How does a binder grip a surface that mixes greasy side chains with charges and exposed backbone? The site considered here, on a DUF6475 domain-containing protein from Desulfovibrionaceae, spreads all three across helices and loops. Nonpolar groups benefit from being covered, while polar groups pay for burial unless they find a partner.

The target sequence: MDWNNIAERDVFLKRFLGLCELFGVAADEFKTELYFRALSGFSAQEVVRGIDRAVTQCRFFPKPVELLELIQGCPEDIAEVEAGKVVEAVKRVGSWKSVVFDDAVTAAVVEQGFGGWVKLCSDMTARDEKWFRKDFCRLYVSFARQNVRVTGALAGQAAIANNAHCNKYLEPVALVGNAQKAQAIFAAGSKGQGTPIAMLAGNVSKKLAVEALDG

The starting binder, a nanobody (VHH): QVQLVESGGGLVQAGGSLRLSCAASGRTFSSFSMAWFRQAPGKEREFVAAVDRDGSTHYADSVKGRFTISRDNAKNTVFLQMNSLKPEDTAVYYCAAEGIDPDSPDGYLKTYWGQGTQVTVSS

Folding the sequences together gives this model.
Amino acid sequence: MDWNNIAERDVFLKRFLGLCELFGVAADEFKTELYFRALSGFSAQEVVRGIDRAVTQCRFFPKPVELLELIQGCPEDIAEVEAGKVVEAVKRVGSWKSVVFDDAVTAAVVEQGFGGWVKLCSDMTARDEKWFRKDFCRLYVSFARQNVRVTGALAGQAAIANNAHCNKYLEPVALVGNAQKAQAIFAAGSKGQGTPIAMLAGNVSKKLAVEALDG
Amino acid sequence: QVQLVESGGGLVQAGGSLRLSCAASGRTFSSFSMAWFRQAPGKEREFVAAVDRDGSTHYADSVKGRFTISRDNAKNTVFLQMNSLKPEDTAVYYCAAEGIDPDSPDGYLKTYWGQGTQVTVSS
Repeated sequence: MDWNNIAERDVFLKRFLGLCELFGVAADEFKTELYFRALSGFSAQEVVRGIDRAVTQCRFFPKPVELLELIQGCPEDIAEVEAGKVVEAVKRVGSWKSVVFDDAVTAAVVEQGFGGWVKLCSDMTARDEKWFRKDFCRLYVSFARQNVRVTGALAGQAAIANNAHCNKYLEPVALVGNAQKAQAIFAAGSKGQGTPIAMLAGNVSKKLAVEALDG
Repeated sequence: QVQLVESGGGLVQAGGSLRLSCAASGRTFSSFSMAWFRQAPGKEREFVAAVDRDGSTHYADSVKGRFTISRDNAKNTVFLQMNSLKPEDTAVYYCAAEGIDPDSPDGYLKTYWGQGTQVTVSS
């Protein structure tokens, strides 16, 4: 959220002042500004949802850290959701296509914790899924707290073959999770590689909104 | 279990063409992504081309514009049309299938390989 964005500020103020009234807490300008700064790393919609959760989940007016938890969720809970996304992606996408998750911490765990997308797909079995979920969650919480992130696509076998011969083209990628968030993570990684998304060749997955790319 | 049998390899002069076929046994061909890999003596196996369940295709840059992968789900067959062949295309070509085998009790991703077919491109 940006304080200079009047629409975002008004959305925040309506919800925050309503929360103050509900809990019988005086809303002064200084307190309001401190709460806004503490939450400025999130979208107005995310902050509104967090404040709405506080209405039903808090006994007392929430401190900034309590609102942060209501917005973000507990890293341990997020890790379990993200582990499920990875298992599903192994089954639905496979190792030949590249993949982009809608969570840069998830990408970091796959790349740095499990040796990359191809190796993860090769090593995972139904027998080992329970062990994978446990190890993934442990690493996810650690990487999230240390702010370890990976952007761009996690390379599949086709992308590895193309990078070995020419760095001119990127393979189409499968987006996993929220398509807009995954696309942003893909674009952030592409800036350092010099190849525009519009130059991707071949077909794109059902989850990929890259129809504007000329193949 | 899925069994893959390649055919259509052989000796061809540079600039020539070959069509490789891979016949798949089993009742779930349409649920697998199909690919061709190749391996020259003393080198690592490398990806050549893939066709997904939805018909989407992917190619290594070294073969783009020269090779075409296709599949016929009614015949449980995948094809690799190889045009404008070069001596560096000389290798054993392997058919591969990747997907969830419904006959497997774990319901997990599996990869199956054929025995390979030799392609030799002479100068």

Residues are numbered sequentially along each chain, without an antibody numbering scheme. All structures and binding outcomes here were computed, and none was measured.

In the starting model, the binder's S33, A35, F37 and A96 surrounded the target's W96, and its D52 formed a salt bridge with the target's K97. Its third binding loop, CDR3, lay across the target's helical residues V90, K91, C121 and T125. At each step, a script mutated the best design so far, the incumbent, and the variant was compared with it.

## Step 1: H58F

Predicted affinity rose with H58F, in the binder's CDR2. The histidine had packed only against the target's K97. Phenylalanine kept that contact and also reached W96, A158 and P172. An indole ring, a methyl group, a proline ring and the hydrocarbon stem of a lysine make a largely nonpolar setting, which probably suited a phenyl ring better than a polar imidazole. This variant became the incumbent.

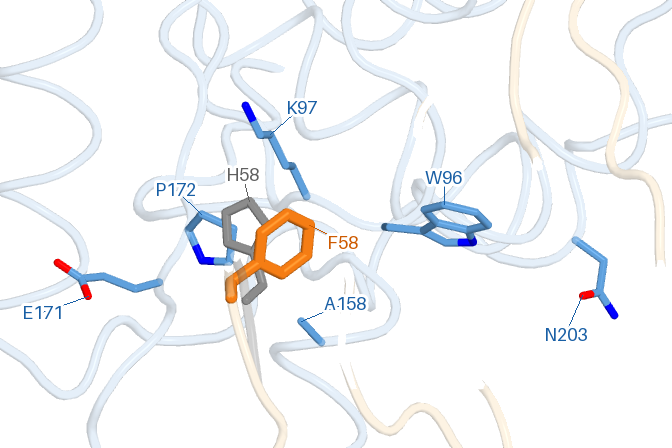
H58F, with the old side chain in gray, the new one in orange and target residues, including W96, K97, A158 and P172, in blue. These views use one predicted model apiece and draw its polar contacts as dashes; only those that persist from model to model count as bonds in the text.

## Step 2: S33I/Y108R

The pair S33I/Y108R was predicted to bind far more weakly. In CDR1, isoleucine touched the target's W96 as serine had. In CDR3, Y108 had lain against the target's V87, K91 and M124 through A126, and hydrogen-bonded to E129. Arginine gave up that broad footprint for contacts with R127 and D128, including a hydrogen bond to the R127 backbone. The binder's L109 also traded the target's G94 for T125. Lost packing or crowding beside W96 could have been responsible, and the pair was dropped.

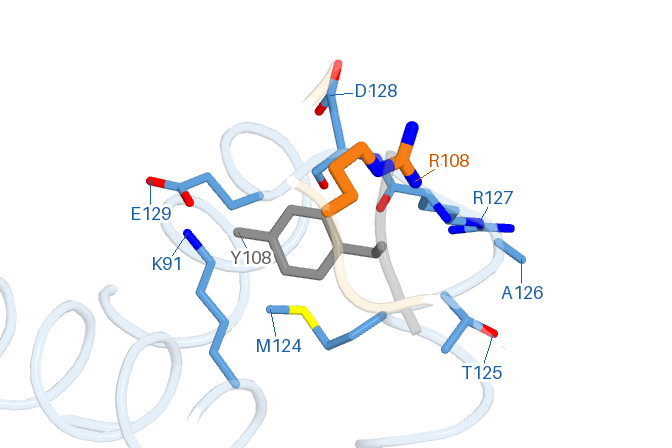
Y108R beside the target's K91 and M124 through E129.

## Step 3: D106N

D106N, in CDR3, weakened predicted binding. The aspartate had only grazed the target's T125 and A126. The pose shifted, leaving the uncharged asparagine just within reach of K91. Such faint contacts do not explain the loss, and the incumbent kept D106.

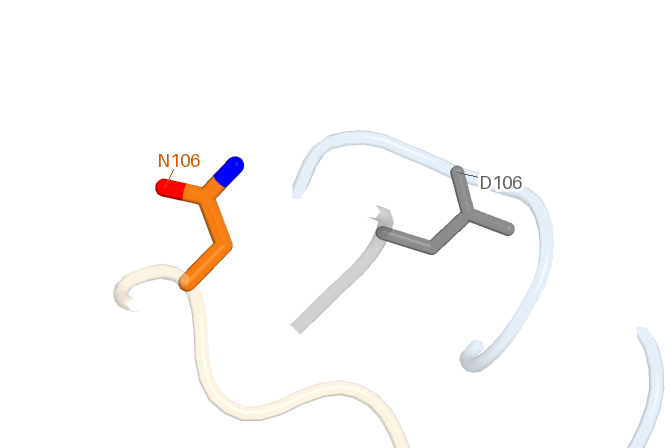
D106N, with the old binder overlaid on the new pose and no target residue near enough to draw.

## Step 4: F29S/S33P

With F29S/S33P in CDR1, predicted affinity fell sharply. Position 29 had no lasting contact with the target in either form, and proline at 33 still touched the target's W96. The pose moved, however, and CDR3 lost packing: E98 and L109 from the target's G94, and I100 from its K91. F29 often anchors CDR1 to the nanobody's core, and proline restricts the backbone, so either mutation might have reshaped the loop. Neither was kept.

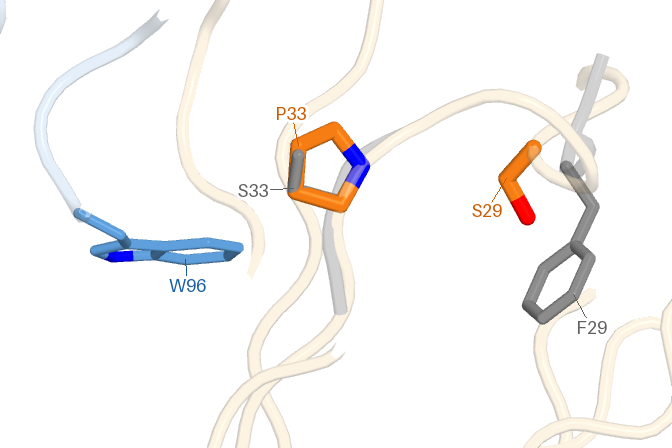
F29S/S33P near the target's W96, with the old binder overlaid on the new pose.

## Step 5: E98V

The E98V variant was predicted to bind worse. In CDR3, E98 had run along the target's G94, S95 and W96, hydrogen-bonding to both the side chain and the backbone of S95. Valine kept only the W96 contact, and the binder adopted a different pose. A short hydrocarbon cannot accept hydrogen bonds, so the glutamate's bonds had probably helped hold the binder in register. E98 stayed.

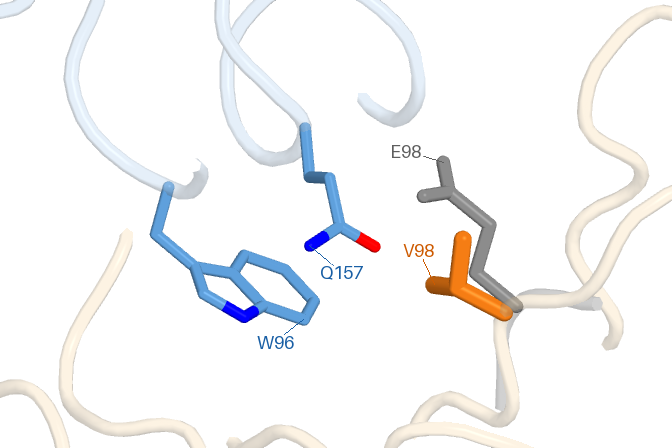
E98V with the target's W96 and Q157, and the old binder overlaid on the new pose.

## Step 6: L109F

Predicted binding was stronger with L109F, also in CDR3. Leucine had packed against the target's V90 and G94, and phenylalanine extended that to T125. Glycine leaves room for a ring to lie close to the backbone, and the larger side chain plausibly filled this space better. The binder's E98 gained a hydrogen bond to the backbone of the target's W96, while its Y108 lost packing with K91 and M124 and a hydrogen bond to E129. F109 was carried forward.

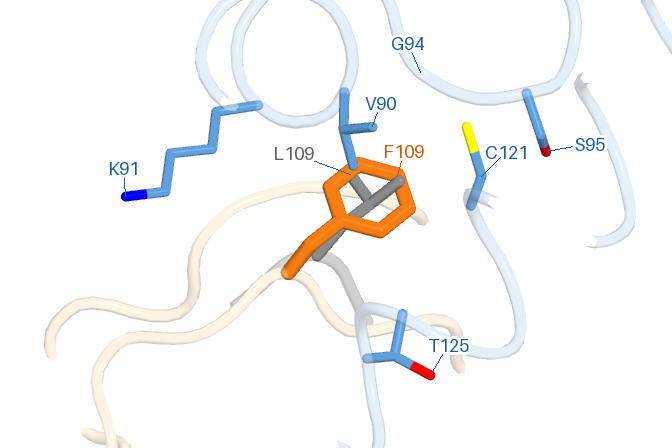
L109F among the target's V90, K91, G94, C121 and T125.

## Step 7: Y108Q/T111V

The CDR3 pair Y108Q/T111V was predicted to bind more tightly. Y108 had by now settled against the target's D128 and E129, with hydrogen bonds to D128 and the E129 backbone. Glutamine instead bonded to the backbone of T125 and A126 and rested against R127. Valine at 111 packed against T125, which threonine had only brushed. The binder's G107 also gained a backbone hydrogen bond to the target's K91, and F109 reached C121.

An amide suits exposed backbone, and swapping a hydroxyl for a methyl suits close packing, but the two contributions could not be separated. Both mutations joined the incumbent.

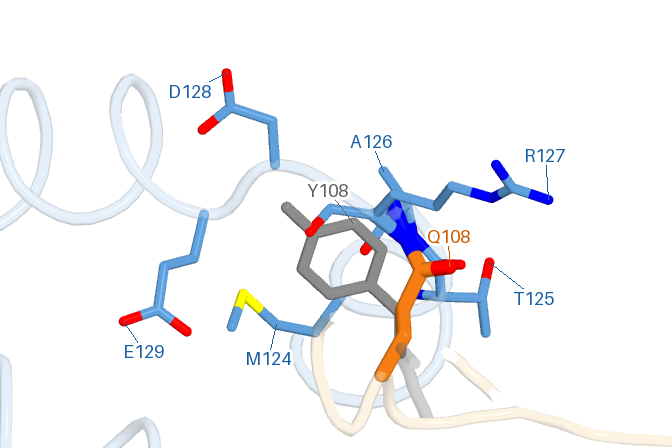
Y108Q along the target's M124 through E129.

## Step 8: K110Q

K110Q left predicted affinity about the same. Lysine and glutamine alike made only glancing contact with the target's T125, suggesting that this CDR3 charge mattered little. The backbone hydrogen bond from the binder's G107 to the target's K91 disappeared without evident cost. The incumbent stood.

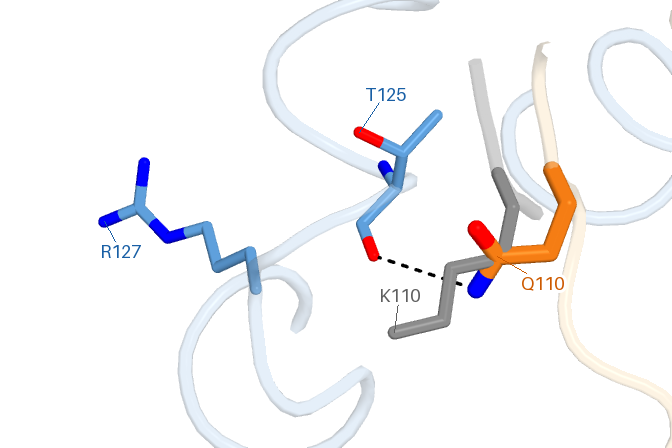
K110Q near the target's T125 and R127.

## Step 9: G107S

Predicted binding hardly changed with G107S. The glycine's backbone hydrogen bond to the target's K91 gave way to a marginal contact from serine. As in the previous step, that bond appeared dispensable, perhaps because water could readily replace it. Serine was not adopted.

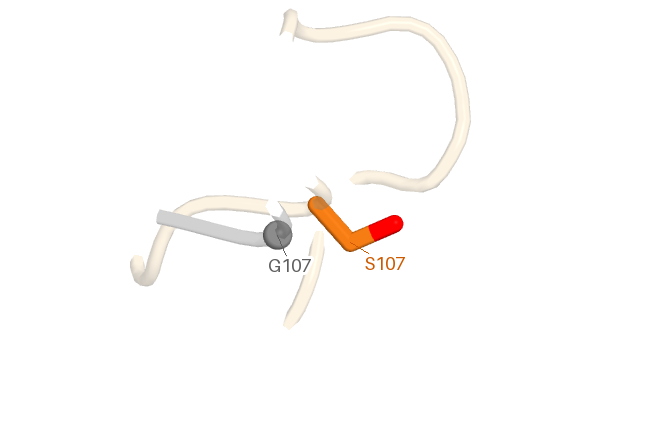
G107S, with no target residue near enough to draw.

## Step 10: S56Y

S56Y, in CDR2, was predicted to bind about as well as the incumbent. Serine had scarcely met the target's K97, whereas tyrosine reached P172 and I197, and the binder's D52 gained packing against K97. The added contacts brought no clear benefit, for reasons the contacts alone do not reveal. S56 remained.

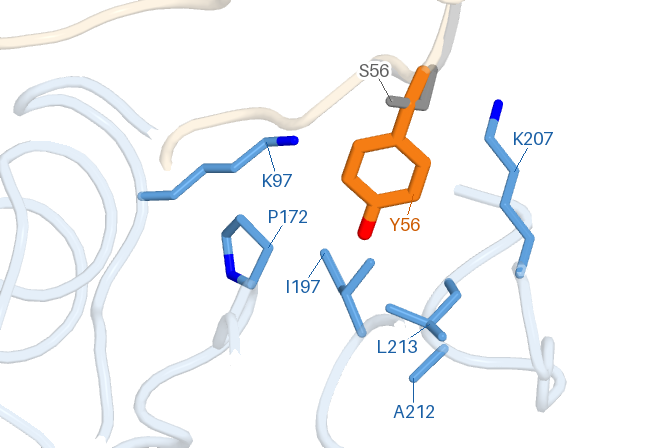
S56Y with target residues including K97, P172 and I197, and the old binder overlaid on the new pose.

## Step 11: S33D/D106G

Combining S33D with D106G made little difference to predicted affinity. Aspartate at 33 packed against the target's W96 as serine had, and position 106 stayed at the fringe of K91. The binder's R53 lost its hydrogen bond to the backbone of the target's R92. In this pairing, neither S33 nor D106 was essential, although opposing effects could have cancelled. The incumbent was unchanged.

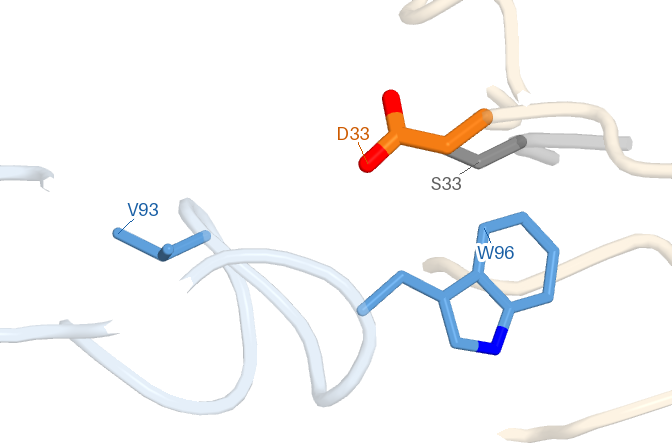
S33D beside the target's V93 and W96.

## Step 12: M34V/A35L

Predicted binding was much weaker with M34V/A35L, in CDR1. Position 34 lost its faint contact with the target's W96, while leucine at 35 still packed against that ring. The pose shifted: the binder's S33 and F37 lost W96, A50 and D52 met it instead, F58 lost K97, and F47 gained A161. The bulkier leucine may have displaced the tryptophan from its seat, though M34V could also have disturbed the nanobody's core. Both were discarded.

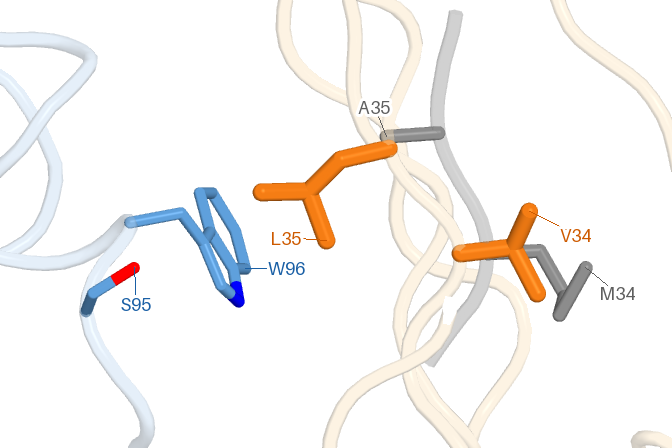
M34V/A35L next to the target's S95 and W96.

## Step 13: A96Q

A96Q, in the binder's CDR3, caused a steep fall in predicted affinity. Alanine had packed against the target's W96, but the longer glutamine hardly touched it. The binder's F47 and A50 picked up the ring and its Y59 backbone bonded to the target's N162. Meanwhile, E98 lost its packing with G94 and S95 and its bond to the W96 backbone. The alanine had probably left just enough room for the tryptophan, and it was retained.

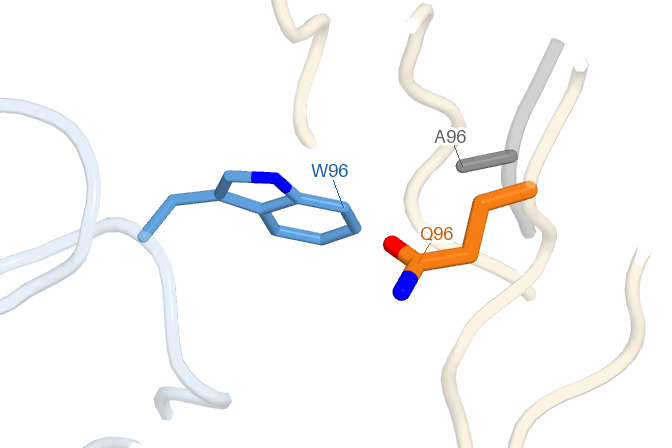
The binder's A96Q beside the target's W96.

## Step 14: D52R/A97V

The D52R/A97V variant was predicted to bind far worse, and the model could not place it reliably. In CDR2, D52 had formed a salt bridge with the target's K97, while A97 in CDR3 had only skimmed the target's W96. Arginine would put a positive charge opposite the lysine, making repulsion a plausible cause, but the valine was never tested alone. The pair was rejected.

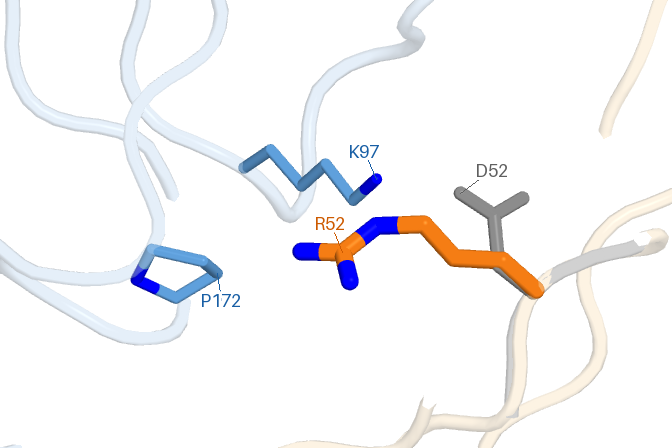
D52R near the target's K97 and P172, with the variant overlaid on the earlier design's pose.

## Step 15: F58H

Restoring histidine with F58H greatly weakened predicted binding. The residue touched the target's K97 and P172 but lost W96 and A158. New contacts from the binder's A50 to W96 and from its Y59 backbone to N162 did not compensate. Together with the first step, this showed a preference for phenylalanine in two different backgrounds, and F58 stayed.

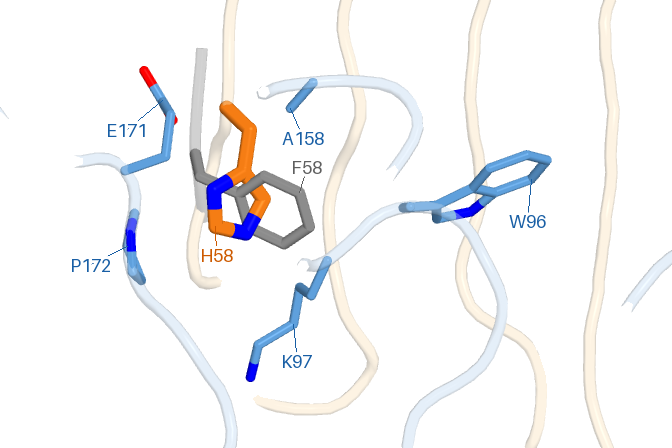
F58H among the target's W96, K97, A158 and P172.

## Step 16: F109G

Predicted affinity dropped heavily with F109G, and no dependable pose emerged. The phenylalanine had covered the target's V90, K91, G94, C121 and T125. Glycine would leave that patch bare and could loosen CDR3. The order of phenylalanine, then leucine, then glycine was consistent with a site that rewards nonpolar bulk. F109 was kept.

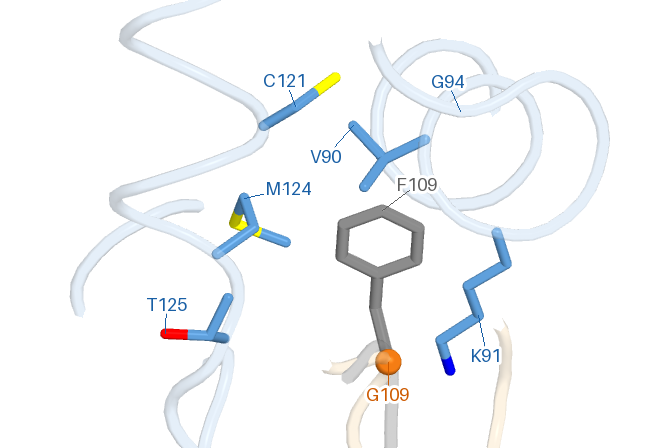
F109G facing the target's V90, K91, G94, C121, M124 and T125, with the variant overlaid on the earlier design's pose.

## What the target favors

The best design was the one from step 7, carrying H58F/Y108Q/L109F/T111V. It was predicted to bind far more tightly than the starting nanobody, with a confidently modelled interface.

The final sequence: QVQLVESGGGLVQAGGSLRLSCAASGRTFSSFSMAWFRQAPGKEREFVAAVDRDGSTFYADSVKGRFTISRDNAKNTVFLQMNSLKPEDTAVYYCAAEGIDPDSPDGQFKVYWGQGTQVTVSS

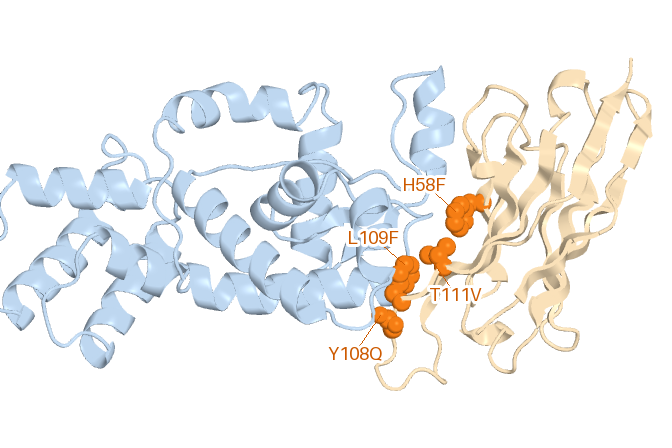
The final complex, with the target in pale blue, the binder in pale orange and the mutated side chains as orange spheres.

The predictions favor a binder that makes room for the target's W96, with small residues at binder positions 35 and 96 and the aromatic F37 and F58 alongside. They also favor phenylalanine at 109, covering the patch from the target's V90 to T125. The evidence is clearest for the rings at 58 and 109, which were each tested alone.

Around these, the preferred polar groups have specific partners on the target: E98 for S95 and the W96 backbone, and probably D52 for K97. Q108 against the backbone of T125 and A126, with V111 on T125, is favored as a pair. The substitutions tried at binder positions 56, 107 and 110 made little predicted difference.

The predictions argue against bulk at 35 or 96, a smaller side chain at 109, histidine at 58, valine at 98 and asparagine at 106. Less certainly, because they came in pairs, they also discourage arginine at 52 or 108 and changes likely to distort CDR1.